User: The target is the 24 kDa subunit of a bacterial NADH dehydrogenase (ubiquinone), and the binder is a 72-residue minibinder.

Target sequence: MNCENNYKKNMFSELDTFISELETKDGELISVLHKAQDMFGYLPVEVQEFIGEKMGIPISEIYGVITFYSFFTTTPKGEHPISVCMGTACYVNGSETILNELTRELGVKVGETTNDGKFSIDVLRCIGACGMAPIIKIGNKTYGRVEAEQVKHILKEYE

Starting binder: GSRRRRLRREIFKLFFKIYKMLREDGNEEMLREFRDYMNEAARKGYSPEEILKGLKEFLEKVEEMRREKRRQ

What is the site like?

Advisor: It spans two helical stretches of the target and their neighboring loops. Leu29, Ile30, Val65, Phe68, Tyr69 and Phe71 offer hydrophobic surface, alongside acidic Glu28 and Glu61 and polar Ser31, His34 and Ser70. Every structure and outcome here comes from computation, not measurement.

User: The first round swaps F12M in the binder's first helix. What happens?

Advisor: It is predicted to destabilize the complex. Neither version has a reliable placement on the target, so contacts cannot explain why. The starting binder remains the reference, the best design so far, on which each new swap is made.

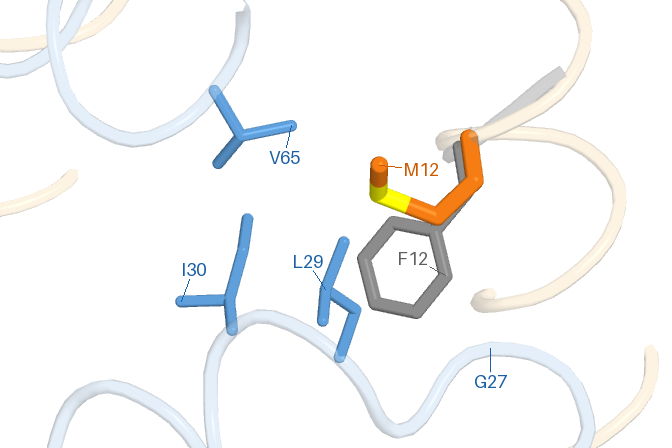
F12M near target Gly27, Leu29, Ile30 and Val65, with the old binder laid onto the new pose, the old side chain gray, the new orange and target residues blue. Dashes in these pictures mark polar contacts in a single prediction; the discussion ignores those that don't recur across predictions.

User: What about Y19P/R35K, one in each of the first two helices?

Advisor: This pair is also predicted to destabilize the complex and is dropped. Proline tends to disrupt helices, but the pose remains uncertain and neither swap can be singled out.

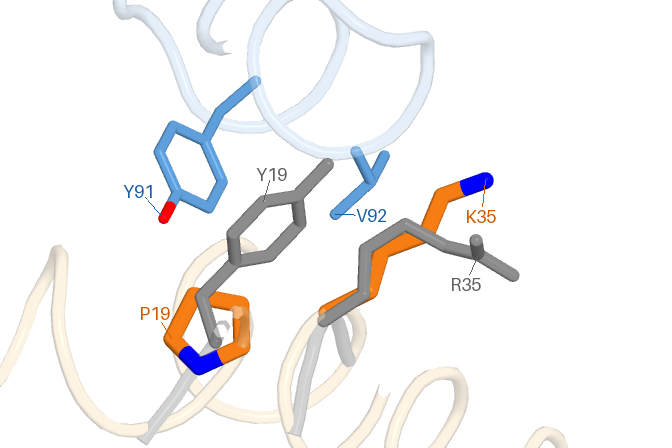
Y19P/R35K near target Tyr91 and Val92, with the old binder laid onto the new pose.

User: And F16Y, in the first helix?

Advisor: It is predicted to stabilize the complex greatly and becomes the reference. The binder now has a well-defined pose, with Tyr16 resting against target Gly27, Leu29, Ile30 and Val65 and hydrogen bonding to Glu61. Tyrosine keeps the aromatic ring and adds a hydroxyl, which plausibly anchors that ring at the acidic edge of a hydrophobic patch.

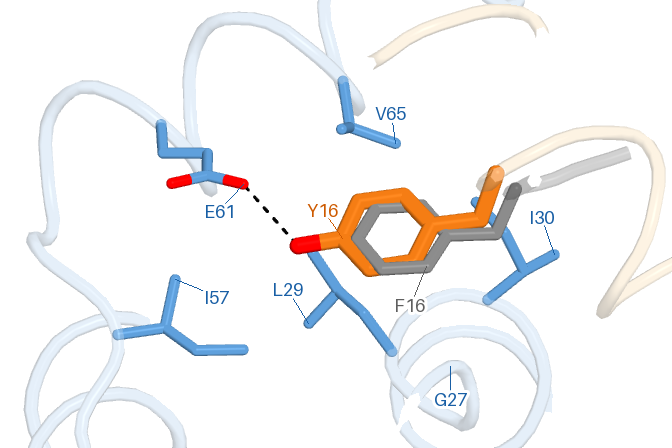
F16Y with target Gly27, Leu29, Ile30, Ile57, Glu61 and Val65.

User: What does R8M do, earlier in that helix?

Advisor: The swap is predicted to stabilize the complex and is kept. Neither arginine nor methionine makes a consistent target contact here, so the interface offers no explanation.

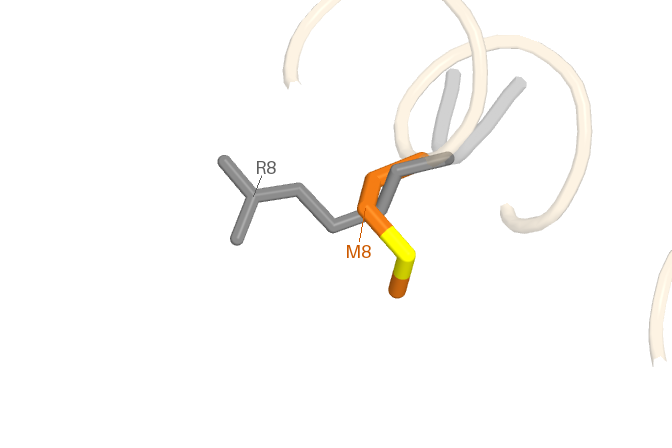
R8M, with no target residue close enough to draw.

User: How does K20R fare, further along?

Advisor: Predicted stability is about unchanged, and Lys20 stays. Both side chains form a salt bridge with target Glu61, suggesting that either positive group serves.

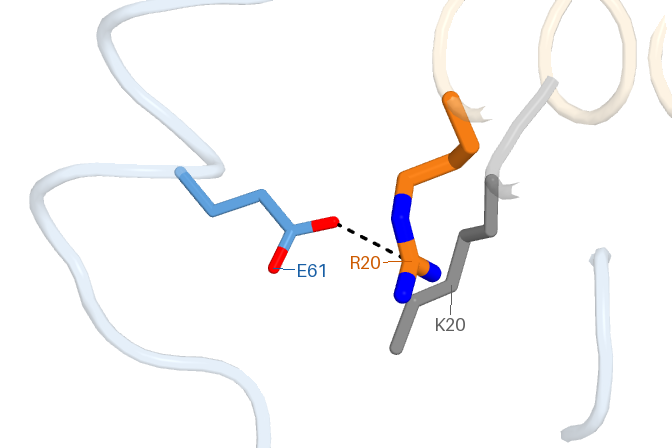
K20R with target Glu61.

User: Next is K13R/F15M, both in the first helix.

Advisor: Together they are predicted to stabilize the complex, and both enter the reference. Binder Arg13 keeps lysine's packing and salt bridge with target Glu28. Where binder Phe15 lies against target Ile30, Phe68 and Tyr69, Met15 trades Phe68 for Phe71 and adds a backbone hydrogen bond to Tyr69. Flexible methionine may fit better, though neither swap is tested alone. The gain comes despite binder Arg9 losing its salt bridge to Glu28 and binder Ala42 its contact with Tyr69.

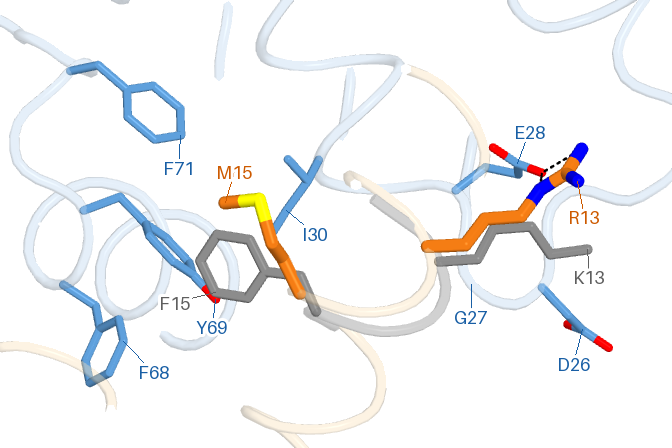
K13R/F15M with target Glu28, Ile30, Phe68, Tyr69 and Phe71.

User: What about R9H/F12Y, in the same helix?

Advisor: The complex is predicted to be about as stable, so neither is kept. Binder Arg9 only grazes target Glu28 and Ser31, whereas His9 packs against Glu28 and hydrogen bonds to it. Binder Tyr12 retains phenylalanine's contacts with target Ile30, Ser31 and His34, adding a hydrogen bond to His34. Such bonds may merely replace those made with water.

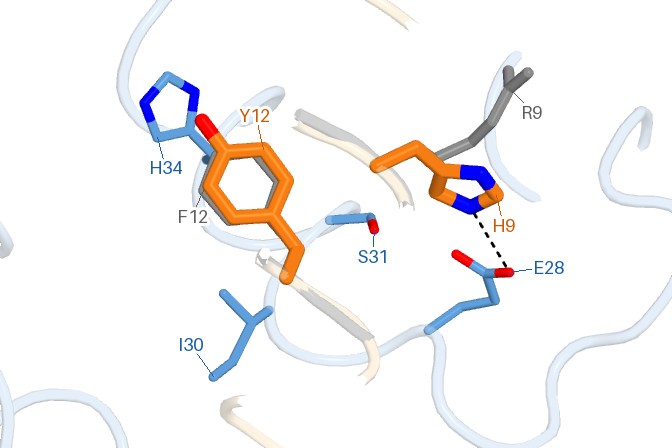
R9H/F12Y with target Glu28, Ile30, Ser31 and His34.

User: And Y19T/K20P?

Advisor: These are predicted to destabilize the complex and are discarded. Binder Tyr19 covers target Val65 and Phe68, but Thr19 reaches only Phe68, and Pro20 gives up the salt bridge to Glu61. Binder Met15 also loses its backbone bond to Tyr69 and Tyr16 its contact with Val65, although binder Asn39 gains packing against Tyr69. A smaller side chain and a distorted helix could both contribute.

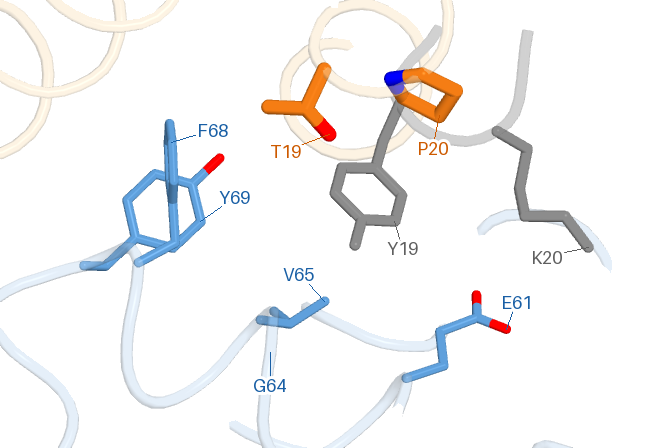
Y19T/K20P with target Glu61, Val65, Phe68 and Tyr69.

User: What does K20R do on the current reference?

Advisor: Again, predicted stability holds level. Arginine preserves the salt bridge to target Glu61, and the reference keeps lysine.

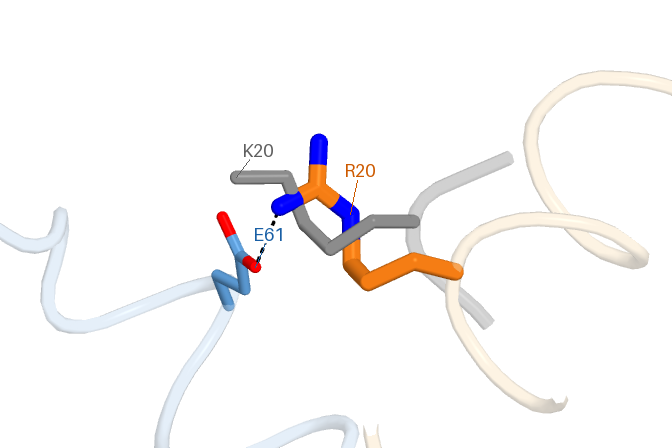
K20R beside target Glu61.

User: How about F34H/N39D, in the second helix?

Advisor: This round is predicted to stabilize the complex and gives the new reference. Binder His34 lies against target Phe68 and Tyr69, as phenylalanine does, and adds a hydrogen bond to Tyr69. Binder Asp39 keeps asparagine's hydrogen bond to target Ser70 but loses the one to its backbone, and binder Lys20 loses its salt bridge. A polar ring may suit Tyr69 well, but the credit cannot be divided between the swaps.

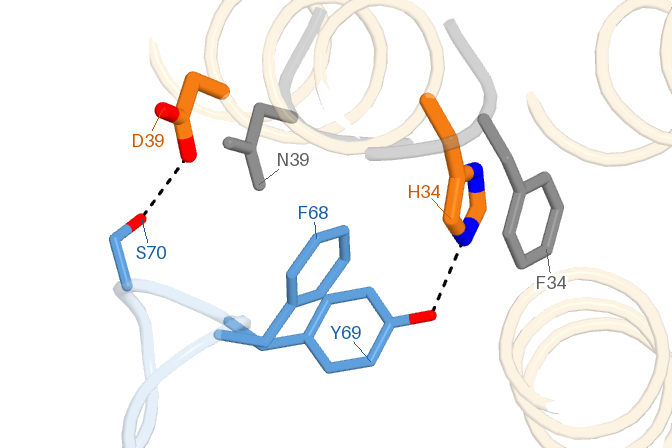
F34H/N39D with target Phe68, Tyr69 and Ser70.

User: What follows from K20R/R35K?

Advisor: Little change in stability is predicted, and the reference stands. Binder Lys20 now only brushes target Glu61, while Arg20 forms a salt bridge with target Asp26. Binder Lys35 keeps arginine's packing against target Phe68 and adds hydrogen bonds to that residue's backbone and to Ser70. These extra polar contacts bring no evident benefit.

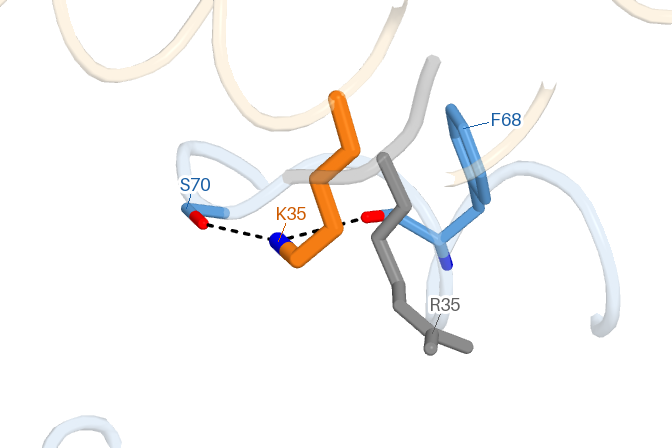
R35K with target Phe68 and Ser70.

User: And R4Y/R13K, back in the first helix?

Advisor: The pair is predicted to be neutral and is not kept. Binder position 4 has no lasting target contact either way, and Lys13 pairs with target Glu28 just as Arg13 does. This hints that Met15 matters more in the earlier K13R/F15M round, without proving it.

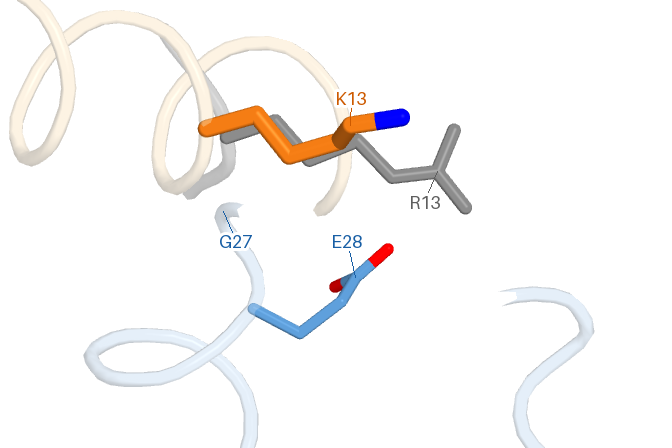
R13K with target Gly27 and Glu28.

User: K44E reverses a charge in the second helix. What happens?

Advisor: Predicted stability hardly moves, so Lys44 stays. Lysine makes no regular contact, while Glu44 hydrogen bonds to target Thr88, outside the main site, where the bond may be worth little.

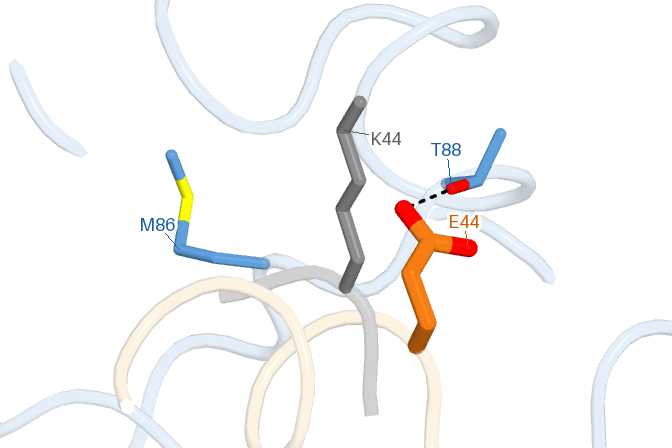
K44E with target Met86 and Thr88.

User: What about Y19P on its own?

Advisor: It is predicted to destabilize the complex severely and is rejected. Binder Pro19 keeps contact with target Phe68 but loses Val65, and binder Tyr16 loses its packing against Ile30 and Val65. Proline lacks both an aromatic ring and the backbone NH that a helix uses, so the damage probably spreads to the neighboring turn.

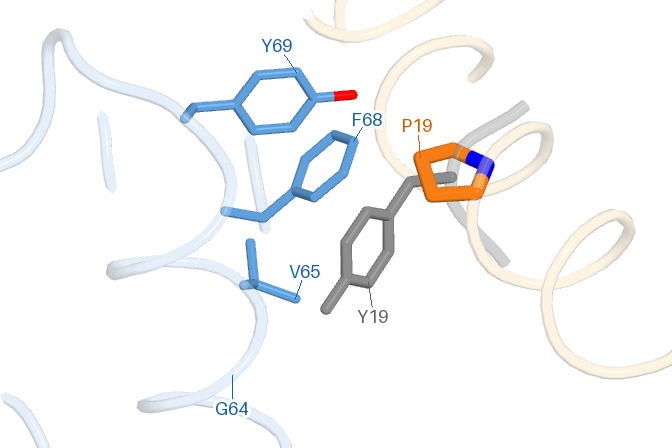
Y19P with target Gly64, Val65, Phe68 and Tyr69.

User: And G26E, in a binder loop?

Advisor: The prediction is essentially unchanged, and glycine stays. Neither residue engages the target consistently.

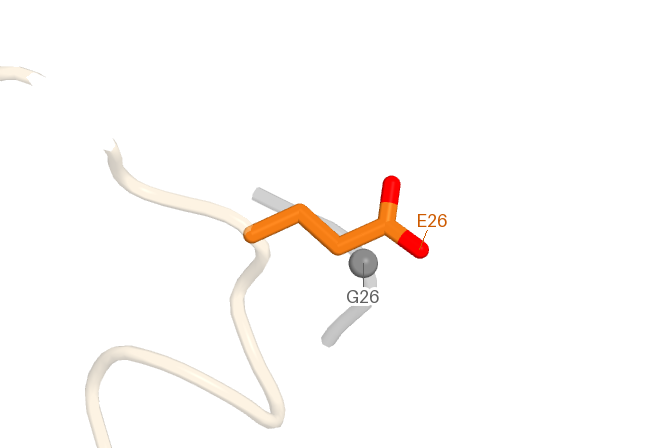
G26E, with no target residue near enough to show.

User: What does R35L do?

Advisor: It is predicted to leave stability about the same and is not adopted. Binder Leu35 rests against target Phe68 as Arg35 does, suggesting that this contact relies on the side chain's carbon atoms more than its charge.

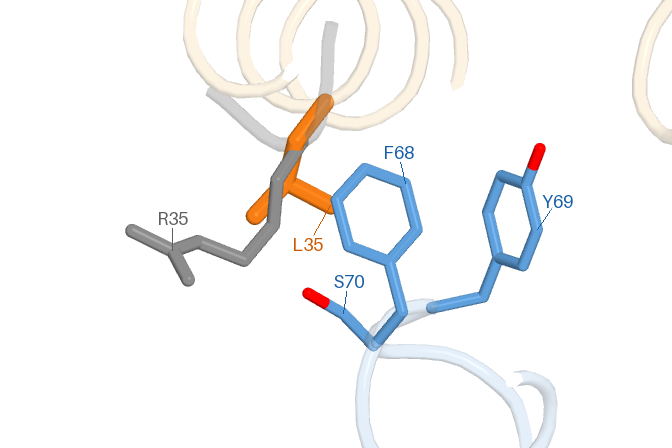
R35L with target Phe68, Tyr69 and Ser70.

User: How does R9Y/Y19A fare?

Advisor: The swaps are predicted to destabilize the complex, so the reference holds. Binder Tyr9 packs against target Phe18 and Ser31, where arginine only skims Ser31, and binder Asp39 gains a bond to the Ser70 backbone. However, binder Ala19 gives up target Val65 and Phe68 and scarcely reaches Tyr69. Binder Met15 loses its backbone bond and Tyr16 its Val65 contact. The missing ring is the likelier cause, since every round replacing Tyr19 fares worse.

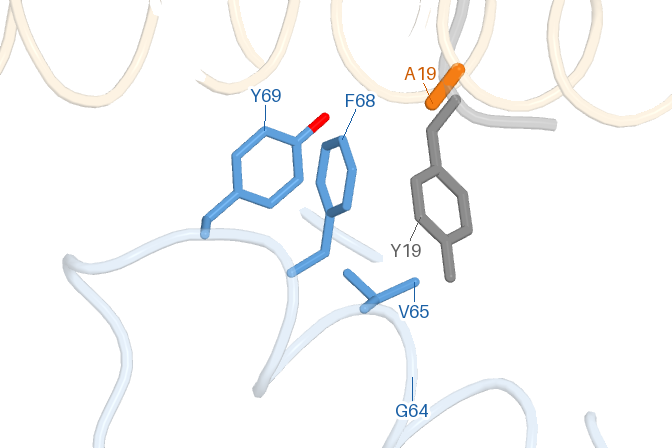
Y19A with target Gly64, Val65, Phe68 and Tyr69.

User: Which design is best overall?

Advisor: The one carrying R8M/K13R/F15M/F16Y/F34H/N39D. It is predicted to form a far more stable complex than the starting binder, with a confidently modelled interface.

Final binder: GSRRRRLMREIFRLMYKIYKMLREDGNEEMLREHRDYMDEAARKGYSPEEILKGLKEFLEKVEEMRREKRRQ

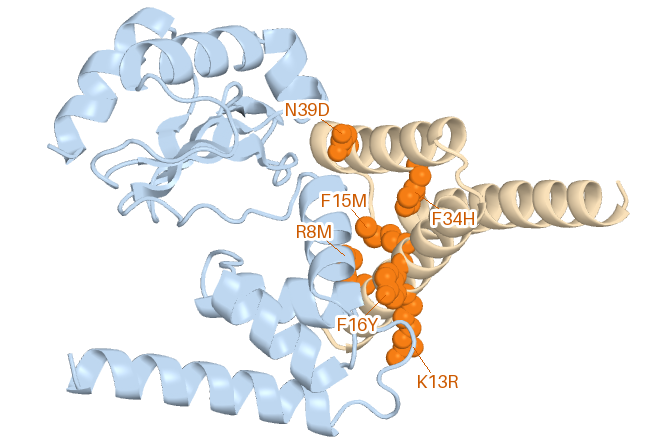
The whole final complex, with the target pale blue, the binder pale orange and side chains that differ from the start as orange spheres.

User: So what does this target want from a binder?

Advisor: The predictions favor two helices covering its hydrophobic surface. The clearest preferences are binder Tyr16, with its ring against target Ile30 and Val65 and a hydrogen bond to Glu61, and binder Tyr19, whose large ring spans Val65 and Phe68. Binder Phe12 and flexible Met15 add packing around Ile30, and either positive residue at binder position 13 pairs with Glu28.

In the binder's second helix, Leu31, His34, Arg35 and Met38 cover target Phe68 and Tyr69, while binder Asp39 bonds to Ser70. His34 and Asp39 are favored as a pair, position 35 also accepts leucine, and Met8 is favored for no visible reason.

The predictions argue against proline in the first helix's contact region and against shrinking Tyr19. They also give little reason to chase extra peripheral hydrogen bonds or salt bridges, which repeatedly leave computed stability unchanged.